# Changing a nanobody against a DUF2513 domain-containing protein

The target is a DUF2513 domain-containing protein from Fibrobacter.

Target sequence: MERDMDLVREILLDIESVPAGCDWEHKDYGRNEDTVYEHIQIMKQAGLVSGGIHEGSGGRFPVSVKITWNGYEFLDASRDSKVWNSVKQKAMDSGVSLTFDVLLNALKMAAQTLDKLF

Starting nanobody, numbered sequentially along its chain: QVQLQESGGGLVQAGGSLRLSCVASGRTSSVHRTVWFRQAPGKERKFVAAIQRPKTDPAESVKGRFTISRDNAKNTVHLQMNSLKPEDTAVYYCHSFYSSPHRSYWGKGTQVTVSS

The predicted pose of the binder on its target:
């Protein structure tokens, strides 16, 4: 399964929107259930979210999935959709293998450029 | 606004029993899933048992001693705790998911203390 960085961003935006006293609950975001849960696990491995997925005989569900400090850095860098789409387009045009670290660095560089223009 | 309230905690001697309840106030559907967690001082919150739809899933450490059940008429979930041990001492939290309003909520916790 290939990593879907649009899905990662959608999940982070959704978790951010959850009111205090509530927890994020699984949604499909137009993907199948397995894809979303596998992305939560990858995001946890990358340090973007804490908490986890409970798996048992009664099924699986999220528990206390929260954005980490590093997750907020990614989210903040990718929040502007023009910046996000531009970085994605450059990655596709370059043909360079994009790891999460490469993508995050490209987003931060794009954000710094915008900051210097003002 | 949905709020969860646990009850039934207290002090009990080892070998005793307690029955915890988790009740929601506010506008919700019937509860879809409830998970009980517990947290001892200075420790991370740990899974105890879950009920989702008709299935139950107790943690291995409490299997055979703890039973989770649901009273649909009262929209209430119970945790029956038997053969209690000092290591069961913790604050117990319920965590419930409702399809309407598609949110999970934490209760405020109830203290369970098991003396030797």
């Amino acid at each position: 399964m290939e990593r879907d960085m649009d899905l990662v961003r959608e999940i982070l935006l959704d978790i951010e929107s959850v009111p205090a006293g509530c927890d994020w609950e699984h949604k499909d975001y137009g993907r199948n259930e397995d894809t979303v849960y596998e992305h939560i696990q990858i995001m946890k491995q990358a340090g973007l979210v804490s908490g986890g997925i409970h798996e048992g005989s009664g099924g699986r569900f999220p528990v206390s999935v929260k954005i980490t400090w590093n997750g907020y850095e990614f989210l903040d860098a990718s929040r502007d959709s023009k910046v996000w789409n531009s970085v994605k387009q450059k990655a596709m045009d370059s043909g360079v293998s994009l790891t999460f670290d490469v993508l995050l660095n490209a987003l931060k560089m794009a954000a710094q450029t915008l900051d210097k223009l003002f | 606004q949905v709020q969860l309230q646990e009850s039934g905690g207290g002090l009990v001697q080892a070998g005793g029993s307690l029955r915890l309840s988790c009740v929601a106030s506010g506008r919700t559907s019937s509860v879809h899933r409830t998970v009980w967690f517990r947290q001892a001082p200075g420790k991370e919150r740990k899974f105890v048992a879950a009920i989702q739809r008709p299935k139950t899933d107790p943690a291995e450490s409490v299997k055979g001693r703890f039973t989770i059940s649901r009273d649909n008429a009262k929209n209430t979930v119970h945790l029956q705790m038997n053969s209690l041990k000092p290591e069961d001492t913790a604050v117990y939290y319920c965590h419930s998911f409702y399809s309407s309003p598609h949110r999970s909520y934490w209760g405020k916790g109830t203290q369970v203390t098991v003396s030797s």

All structures and binding outcomes here are computational predictions, not experimental observations.

## R103->H

Would R103->H, in CDR3, make the binder better? Probably, yes: predicted binding improves.

The binder's R103 rests against target C22 but puts its positive charge near target K27. H103 keeps the C22 contact and also meets target V18 and P19. A compact, mostly neutral ring plausibly fits this nonpolar patch better and eases the repulsion. Elsewhere, binder D57 gains a hydrogen bond to target S57, while binder W106 loses its packing against target D23. This variant becomes the template, the design on which further changes are made.

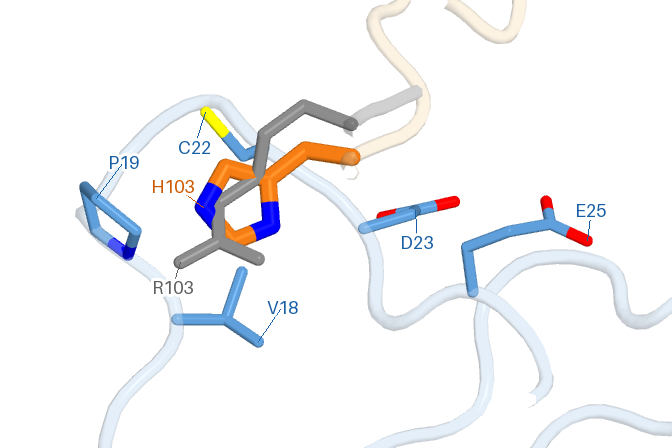
R103->H near target V18, P19, C22, D23 and E25, with the old side chain gray, the new one orange and target residues blue. These views use one predicted model apiece and draw its polar contacts as dashes; the text counts only contacts that most of the models share.

## D57->F and S104->K

Do D57->F in CDR2 and S104->K in CDR3 strengthen the binder's hold on the target? No, predicted binding gets far weaker.

The template's D57 hydrogen-bonds to target S57. Its S104 pairs backbone to backbone with target D23 and hydrogen-bonds to target E25. Larger side chains may not fit these polar sites, but the variant has no reliable bound position to inspect. The template stays.

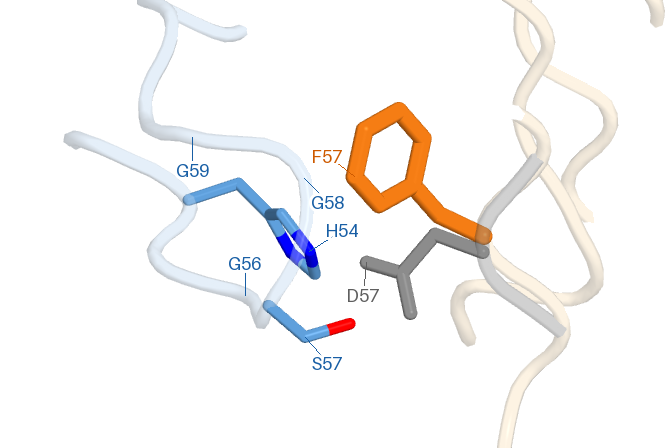
D57->F, overlaid on the template's pose, near target H54 and G56 to G59.

## D57->E and F97->Y

Would D57->E with F97->Y be a gain or a loss for binding? A large predicted loss.

Glutamate lengthens the acid that bonds to target S57, and tyrosine adds a hydroxyl to the CDR3 ring lying against target E25. Both changes are conservative, yet no convincing complex emerges, and the pair is set aside.

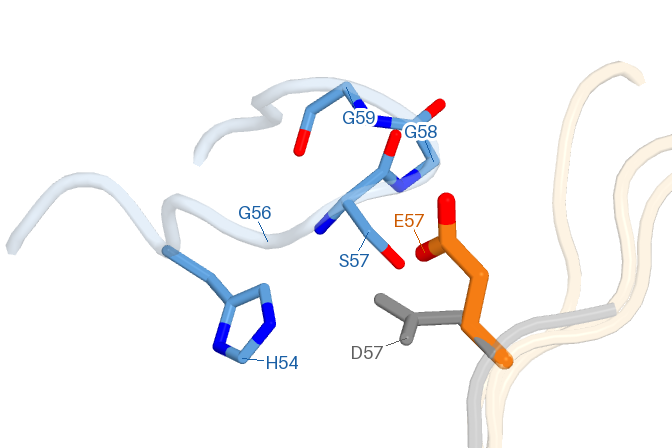
D57->E, overlaid on the template's pose, beside target H54 and G56 to G59.

## D57->E, F97->G and Y105->F

Would D57->E, F97->G and Y105->F make the binder better? Probably not; it looks far worse.

Besides lengthening the acid, this variant removes the ring beside target E25 and takes the hydroxyl off binder Y105, which touches target C22. Its placement is too uncertain to assign blame. The template is unchanged.

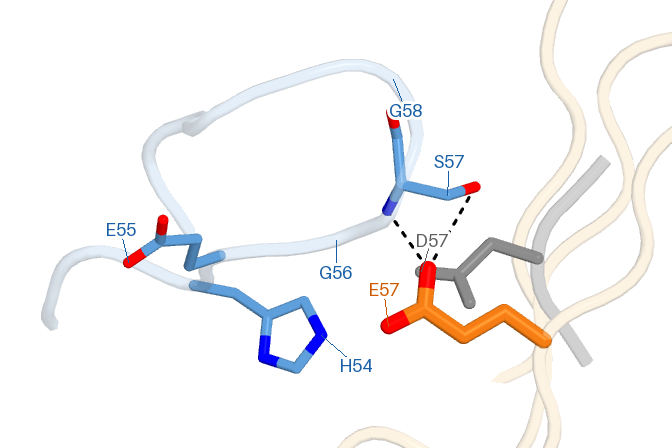
D57->E with target H54, E55, G56, S57 and G58.

## D57->E

Does D57->E alone strengthen the binder's hold? No, binding is predicted to fall sharply.

The charge is the same, but the group that bonds to target S57 now sits one carbon farther out, and no dependable pose results. On this template, which stays in place, that small extension is enough to do harm.

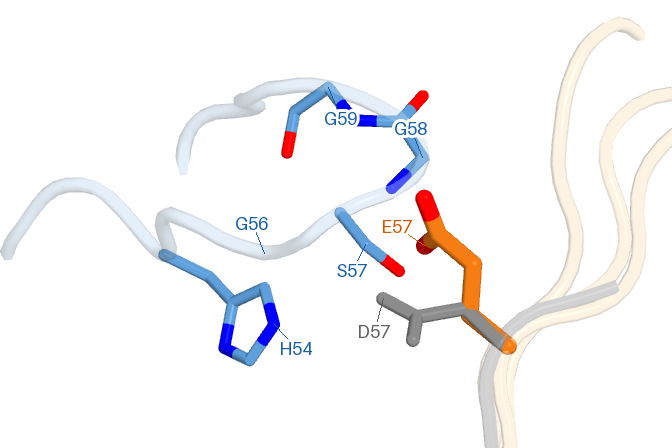
The lone D57->E change, overlaid on the template's pose, near target H54 and G56 to G59.

## D57->E, F97->Y and H102->G

Would D57->E, F97->Y and H102->G together be a gain or a loss for binding? A predicted gain.

Binder E57 trades the hydrogen bond to target S57 for bonds to target H54 and the G58 backbone, and lies along the target's G56 to G58 loop. Binder Y97 stays against target E25. In CDR3, H102 touches target E25 and K27 and bonds to the H26 backbone, whereas G102 only grazes E25.

Only H102->G separates this variant from the unsuccessful D57->E and F97->Y pair, so glycine makes the difference in this combination. Its reduced contacts do not explain why; perhaps a more flexible CDR3 lets the binder settle differently. All three changes enter the template.

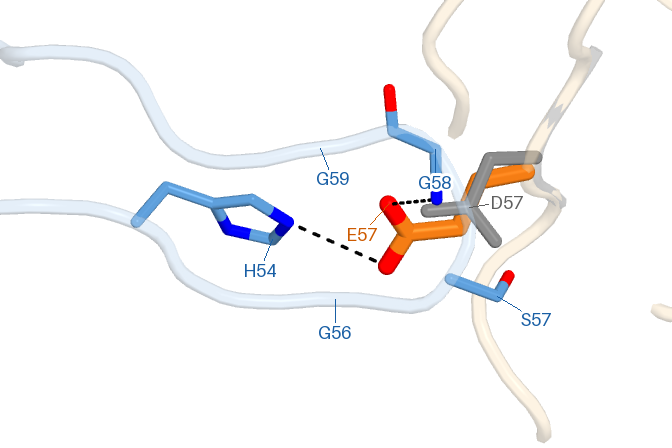
D57->E beside target H54 and G56 to G59.

## P58->Y and S99->K

Would P58->Y in CDR2 and S99->K in CDR3 make the binder better? Probably, yes: modelled binding improves.

Neither position makes lasting contact with the target before or after, so contacts do not explain the gain. Replacing proline could relax the backbone next to binder E57, and lysine could complement the target's acidic residues, but neither change is tested alone. Both join the template.

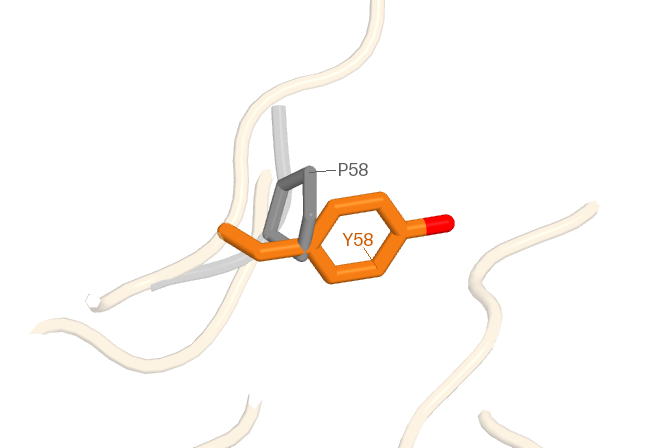
P58->Y, with no target residue near enough to draw.

## R33->Q, V35->I and T56->G

Do R33->Q, V35->I and T56->G strengthen the binder's hold? No, it is predicted to be much weaker.

In CDR1, R33 forms a salt bridge with target E25, and both R33 and V35 lean on target F61. Binder T56 only brushes target S57 and G58. Glutamine gives up the charge and isoleucine may crowd F61, though the variant cannot be placed reliably. None is kept.

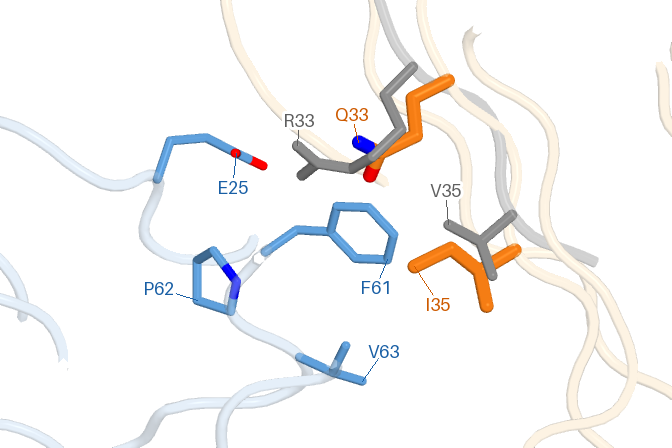
R33->Q and V35->I with target E25, F61, P62 and V63.

## A50->F, G102->R and Y105->E

Would A50->F, G102->R and Y105->E be a gain or a loss? A heavy loss in predicted binding.

The binder's small A50 already touches target F61, so phenylalanine may lack room. Arginine adds bulk near target E25, and glutamate replaces the ring against target C22 with a charge. No trustworthy pose separates these possibilities, and the template stands.

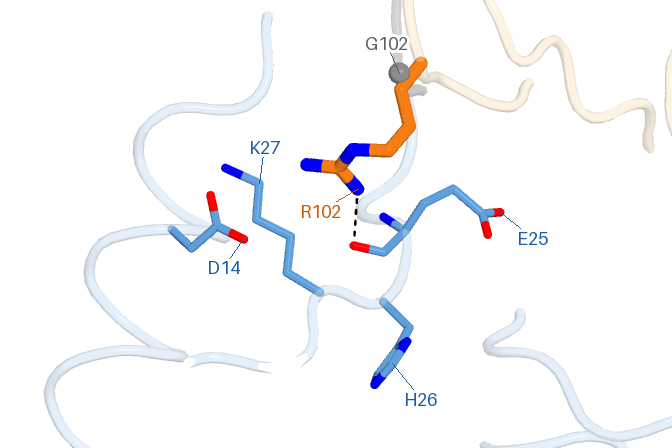
G102->R with target D14, E25, H26 and K27.

## R33->I and E57->S

Would R33->I and E57->S make the binder better? Probably not; it looks much worse.

Isoleucine cannot form the salt bridge to target E25, and serine is probably too short to span target H54 and the G58 backbone as glutamate does. Losing these polar anchors could explain why no clear bound arrangement appears. Both changes are dropped.

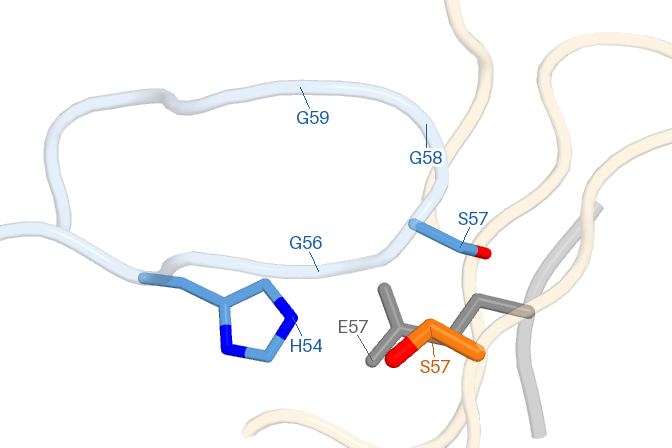
E57->S near target H54 and G56 to G59.

## V35->G, G102->Q and H103->I

Do V35->G, G102->Q and H103->I tighten the binder's hold? No, computed binding gets far weaker.

The changes remove a side chain touching target F61, add one near target E25, and replace the ring against target V18, P19 and C22. Poorer nonpolar fit is a plausible cause, but the new contacts are unresolved. The template remains.

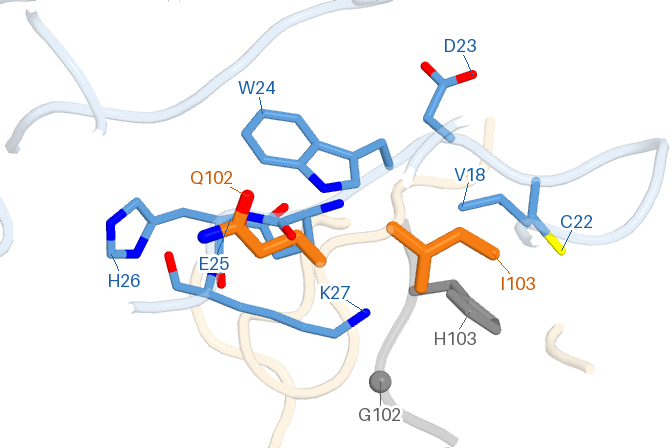
H103->I and G102->Q, overlaid on the template's pose, with target V18 and C22 to K27.

## Y97->S

Would Y97->S be a gain or a loss for binding? A predicted loss.

Serine still touches target E25 and adds a hydrogen bond to it. Binder G102 gains a backbone bond with that same residue, and framework F47 reaches target F61, while binder E57 loses its packing against target G58. The ring's broad surface may be worth more than new hydrogen bonds, which must compete with water. The template keeps Y97.

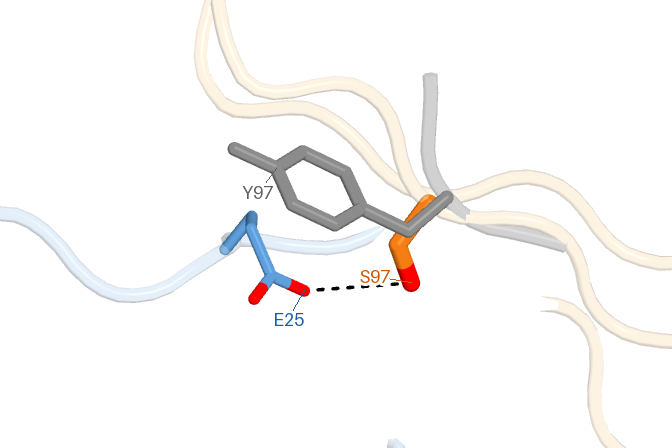
Y97->S beside target E25.

## E57->D, G102->R and Y105->F

Would E57->D, G102->R and Y105->F make the binder better? Probably not; the prediction is far worse.

Binder D57 bonds to target H54 and S57 but no longer to the G58 backbone. Binder R102 reaches target K27 and the H26 backbone, much as histidine does in the starting design, and binder F105 stays against target C22. Binder T56 gains a backbone bond to target S57, while framework W106 loses its bond to target S64. These trades do not readily explain so large a drop. The template stays.

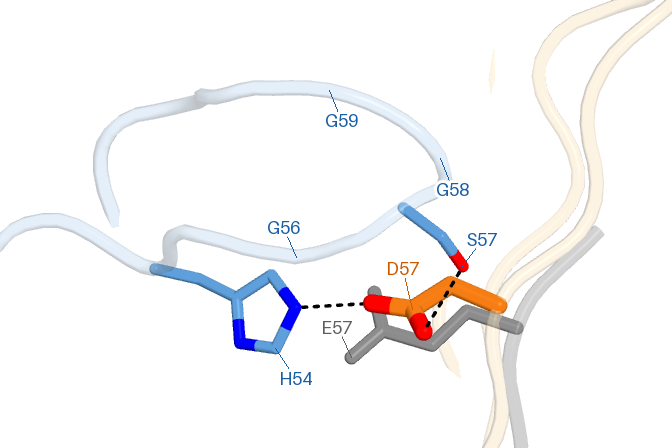
E57->D near target H54 and G56 to G59.

## Y97->K and G102->W

Do Y97->K and G102->W strengthen the binder's hold? No, binding is expected to weaken greatly.

Both positions lie by target E25. Lysine could in principle pair with that acid, but it sacrifices the ring, while tryptophan puts great bulk where there was no side chain. The variant finds no credible pose and is set aside.

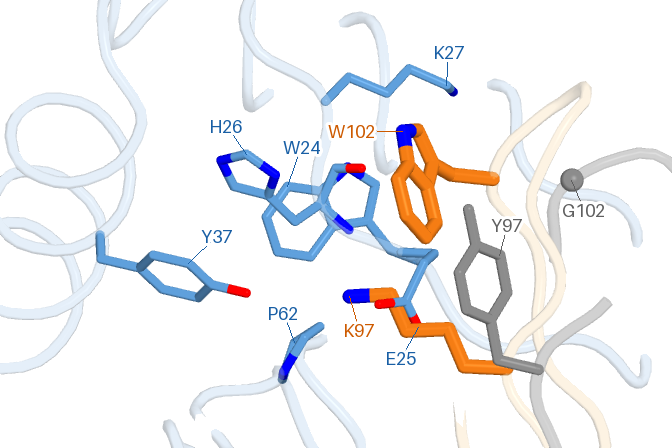
Y97->K and G102->W, overlaid on the template's pose, with target W24 to K27, Y37 and P62.

## K55->E, G102->A and S104->K

Would K55->E, G102->A and S104->K be a gain or a loss? A large loss in modelled binding.

The changes reverse the charge of a CDR2 residue touching target G58, restrict the CDR3 backbone, and remove the serine that bonds to target E25. The resulting complex is uncertain. S104->K is again a suspect, though never isolated, and the template is retained.

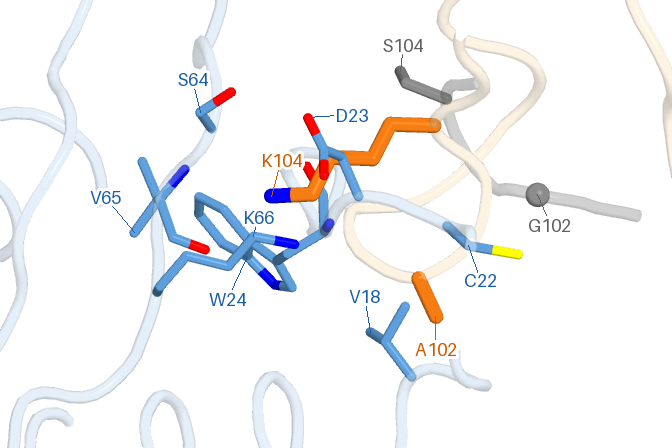
S104->K and G102->A, overlaid on the template's pose, with target V18, C22 to W24 and S64 to K66.

## K55->I, E57->D and P101->L

Would K55->I, E57->D and P101->L make the binder better? Probably not; it looks worse.

Binder I55 preserves the contact with target G58, and binder position 101 has no persistent contact either way. Binder D57 bonds to target S57 in place of H54 and G58, while binder W106 loses its contacts with target V63 and S64. The acid's shorter reach may contribute. None of the changes is kept.

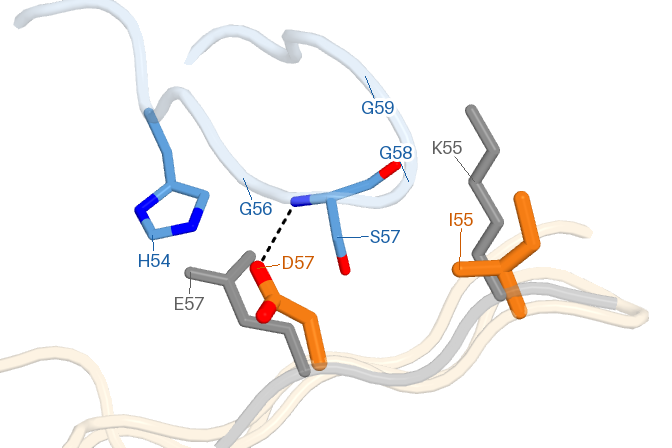
E57->D and K55->I with target H54 and G56 to G59.

## S29->G, K55->S and E57->D

Do S29->G, K55->S and E57->D strengthen the binder's hold? No, predicted binding gets weaker.

Position 29 in CDR1 has no stable target contact before or after. Binder S55 only skims target G58, where lysine lies against it, and binder D57 again bonds to target S57 instead of H54 and G58. The repetition suggests that glutamate's length suits this template, which stays.

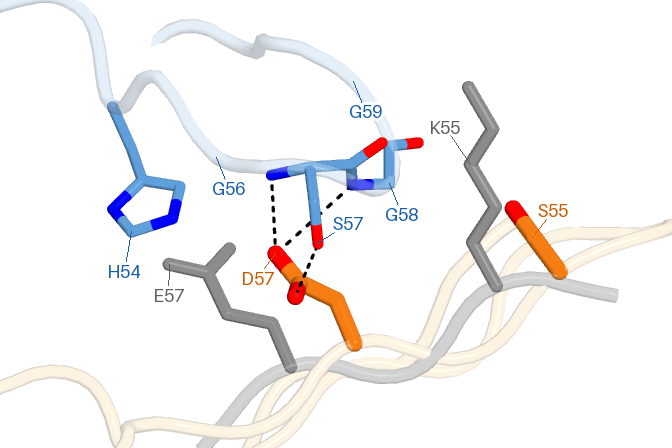
E57->D and K55->S with target H54 and G56 to G59.

## E57->D and S104->R

Would E57->D with S104->R be a gain or a loss for binding? A steep predicted loss.

Alongside the shortened acid near target H54, arginine replaces a serine whose backbone lies directly against target D23. A positive charge might seem suited to target D23 and E25, but there may be no room for it. No reliable pose is available to check this, and the template holds.

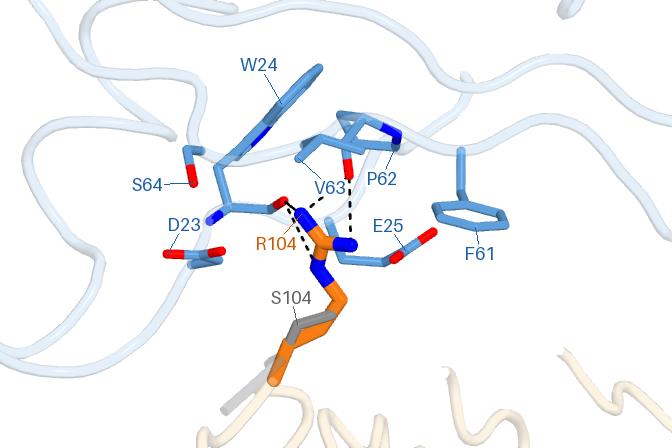
S104->R with target D23 to E25 and F61 to S64.

## E57->D and S104->N

Would E57->D and S104->N make the binder better? Probably not; it looks far worse.

Binder D57 bonds to target H54 and S57 but misses the G58 backbone. Binder N104 touches target D23 and bonds to its backbone, yet the backbone-to-backbone pairing and the bond to target E25 are gone. Binder H95 also loses its bond to target D23, and binder H103 leaves target V18 and P19. Even modest extra bulk may unseat this stretch of CDR3, although the two changes are not separated. Neither is kept.

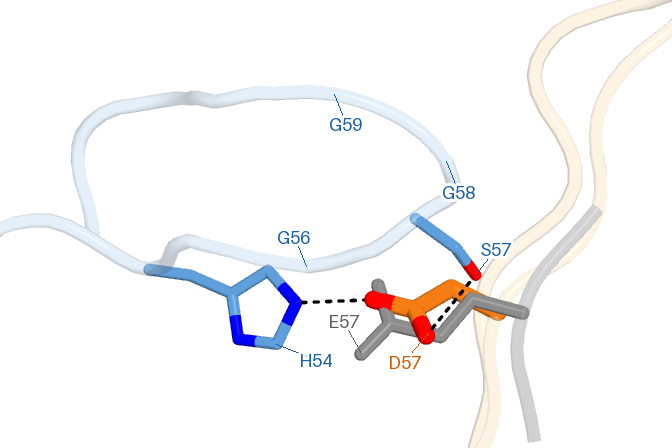
E57->D beside target H54 and G56 to G59.

## The resulting design

The best design overall carries D57->E, P58->Y, F97->Y, S99->K, H102->G and R103->H. It is predicted to bind far better than the starting nanobody, with moderate confidence in the modelled interface.

Final sequence: QVQLQESGGGLVQAGGSLRLSCVASGRTSSVHRTVWFRQAPGKERKFVAAIQRPKTEYAESVKGRFTISRDNAKNTVHLQMNSLKPEDTAVYYCHSYYKSPGHSYWGKGTQVTVSS

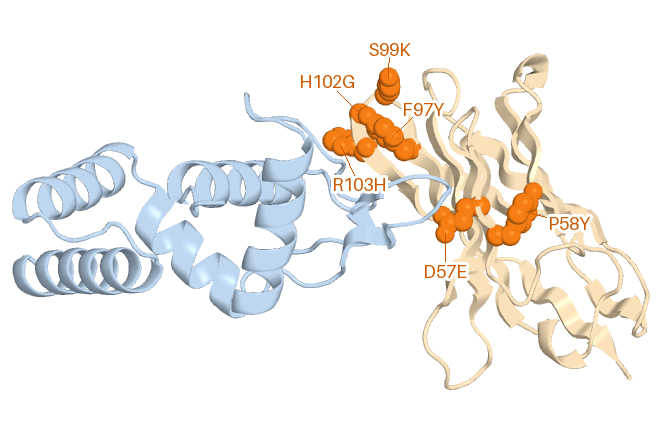
The whole final complex, with the target pale blue, the binder pale orange and side chains that differ from the start as orange spheres.

## What this target wants from a binder

The predictions favor a CDR3 fitted closely along the target's V18 to E25 stretch. Binder H103 and Y105 lay rings against target C22, with H103 also covering target V18 and P19. Binder H95, S104 and W106 hydrogen-bond to target D23. Target E25 is met by the binder's positive R33, aromatic Y97 and small, polar S104.

On the target's strands, the models place the binder's small V35 and A50 against target F61, and framework aromatics against target V63 (F37 and W106) and H54 (F47). They favor glutamate at binder position 57, reaching target H54 and the G58 backbone, but it succeeds only in designs that also carry G102. Binder Y58 and K99 help as a pair without steady contact.

The predictions argue against arginine at binder position 103 and serine at 97. Enlarging binder G102 or S104, shortening E57 in the final setting, and replacing R33 are also disfavored, though that evidence comes mainly from combined changes.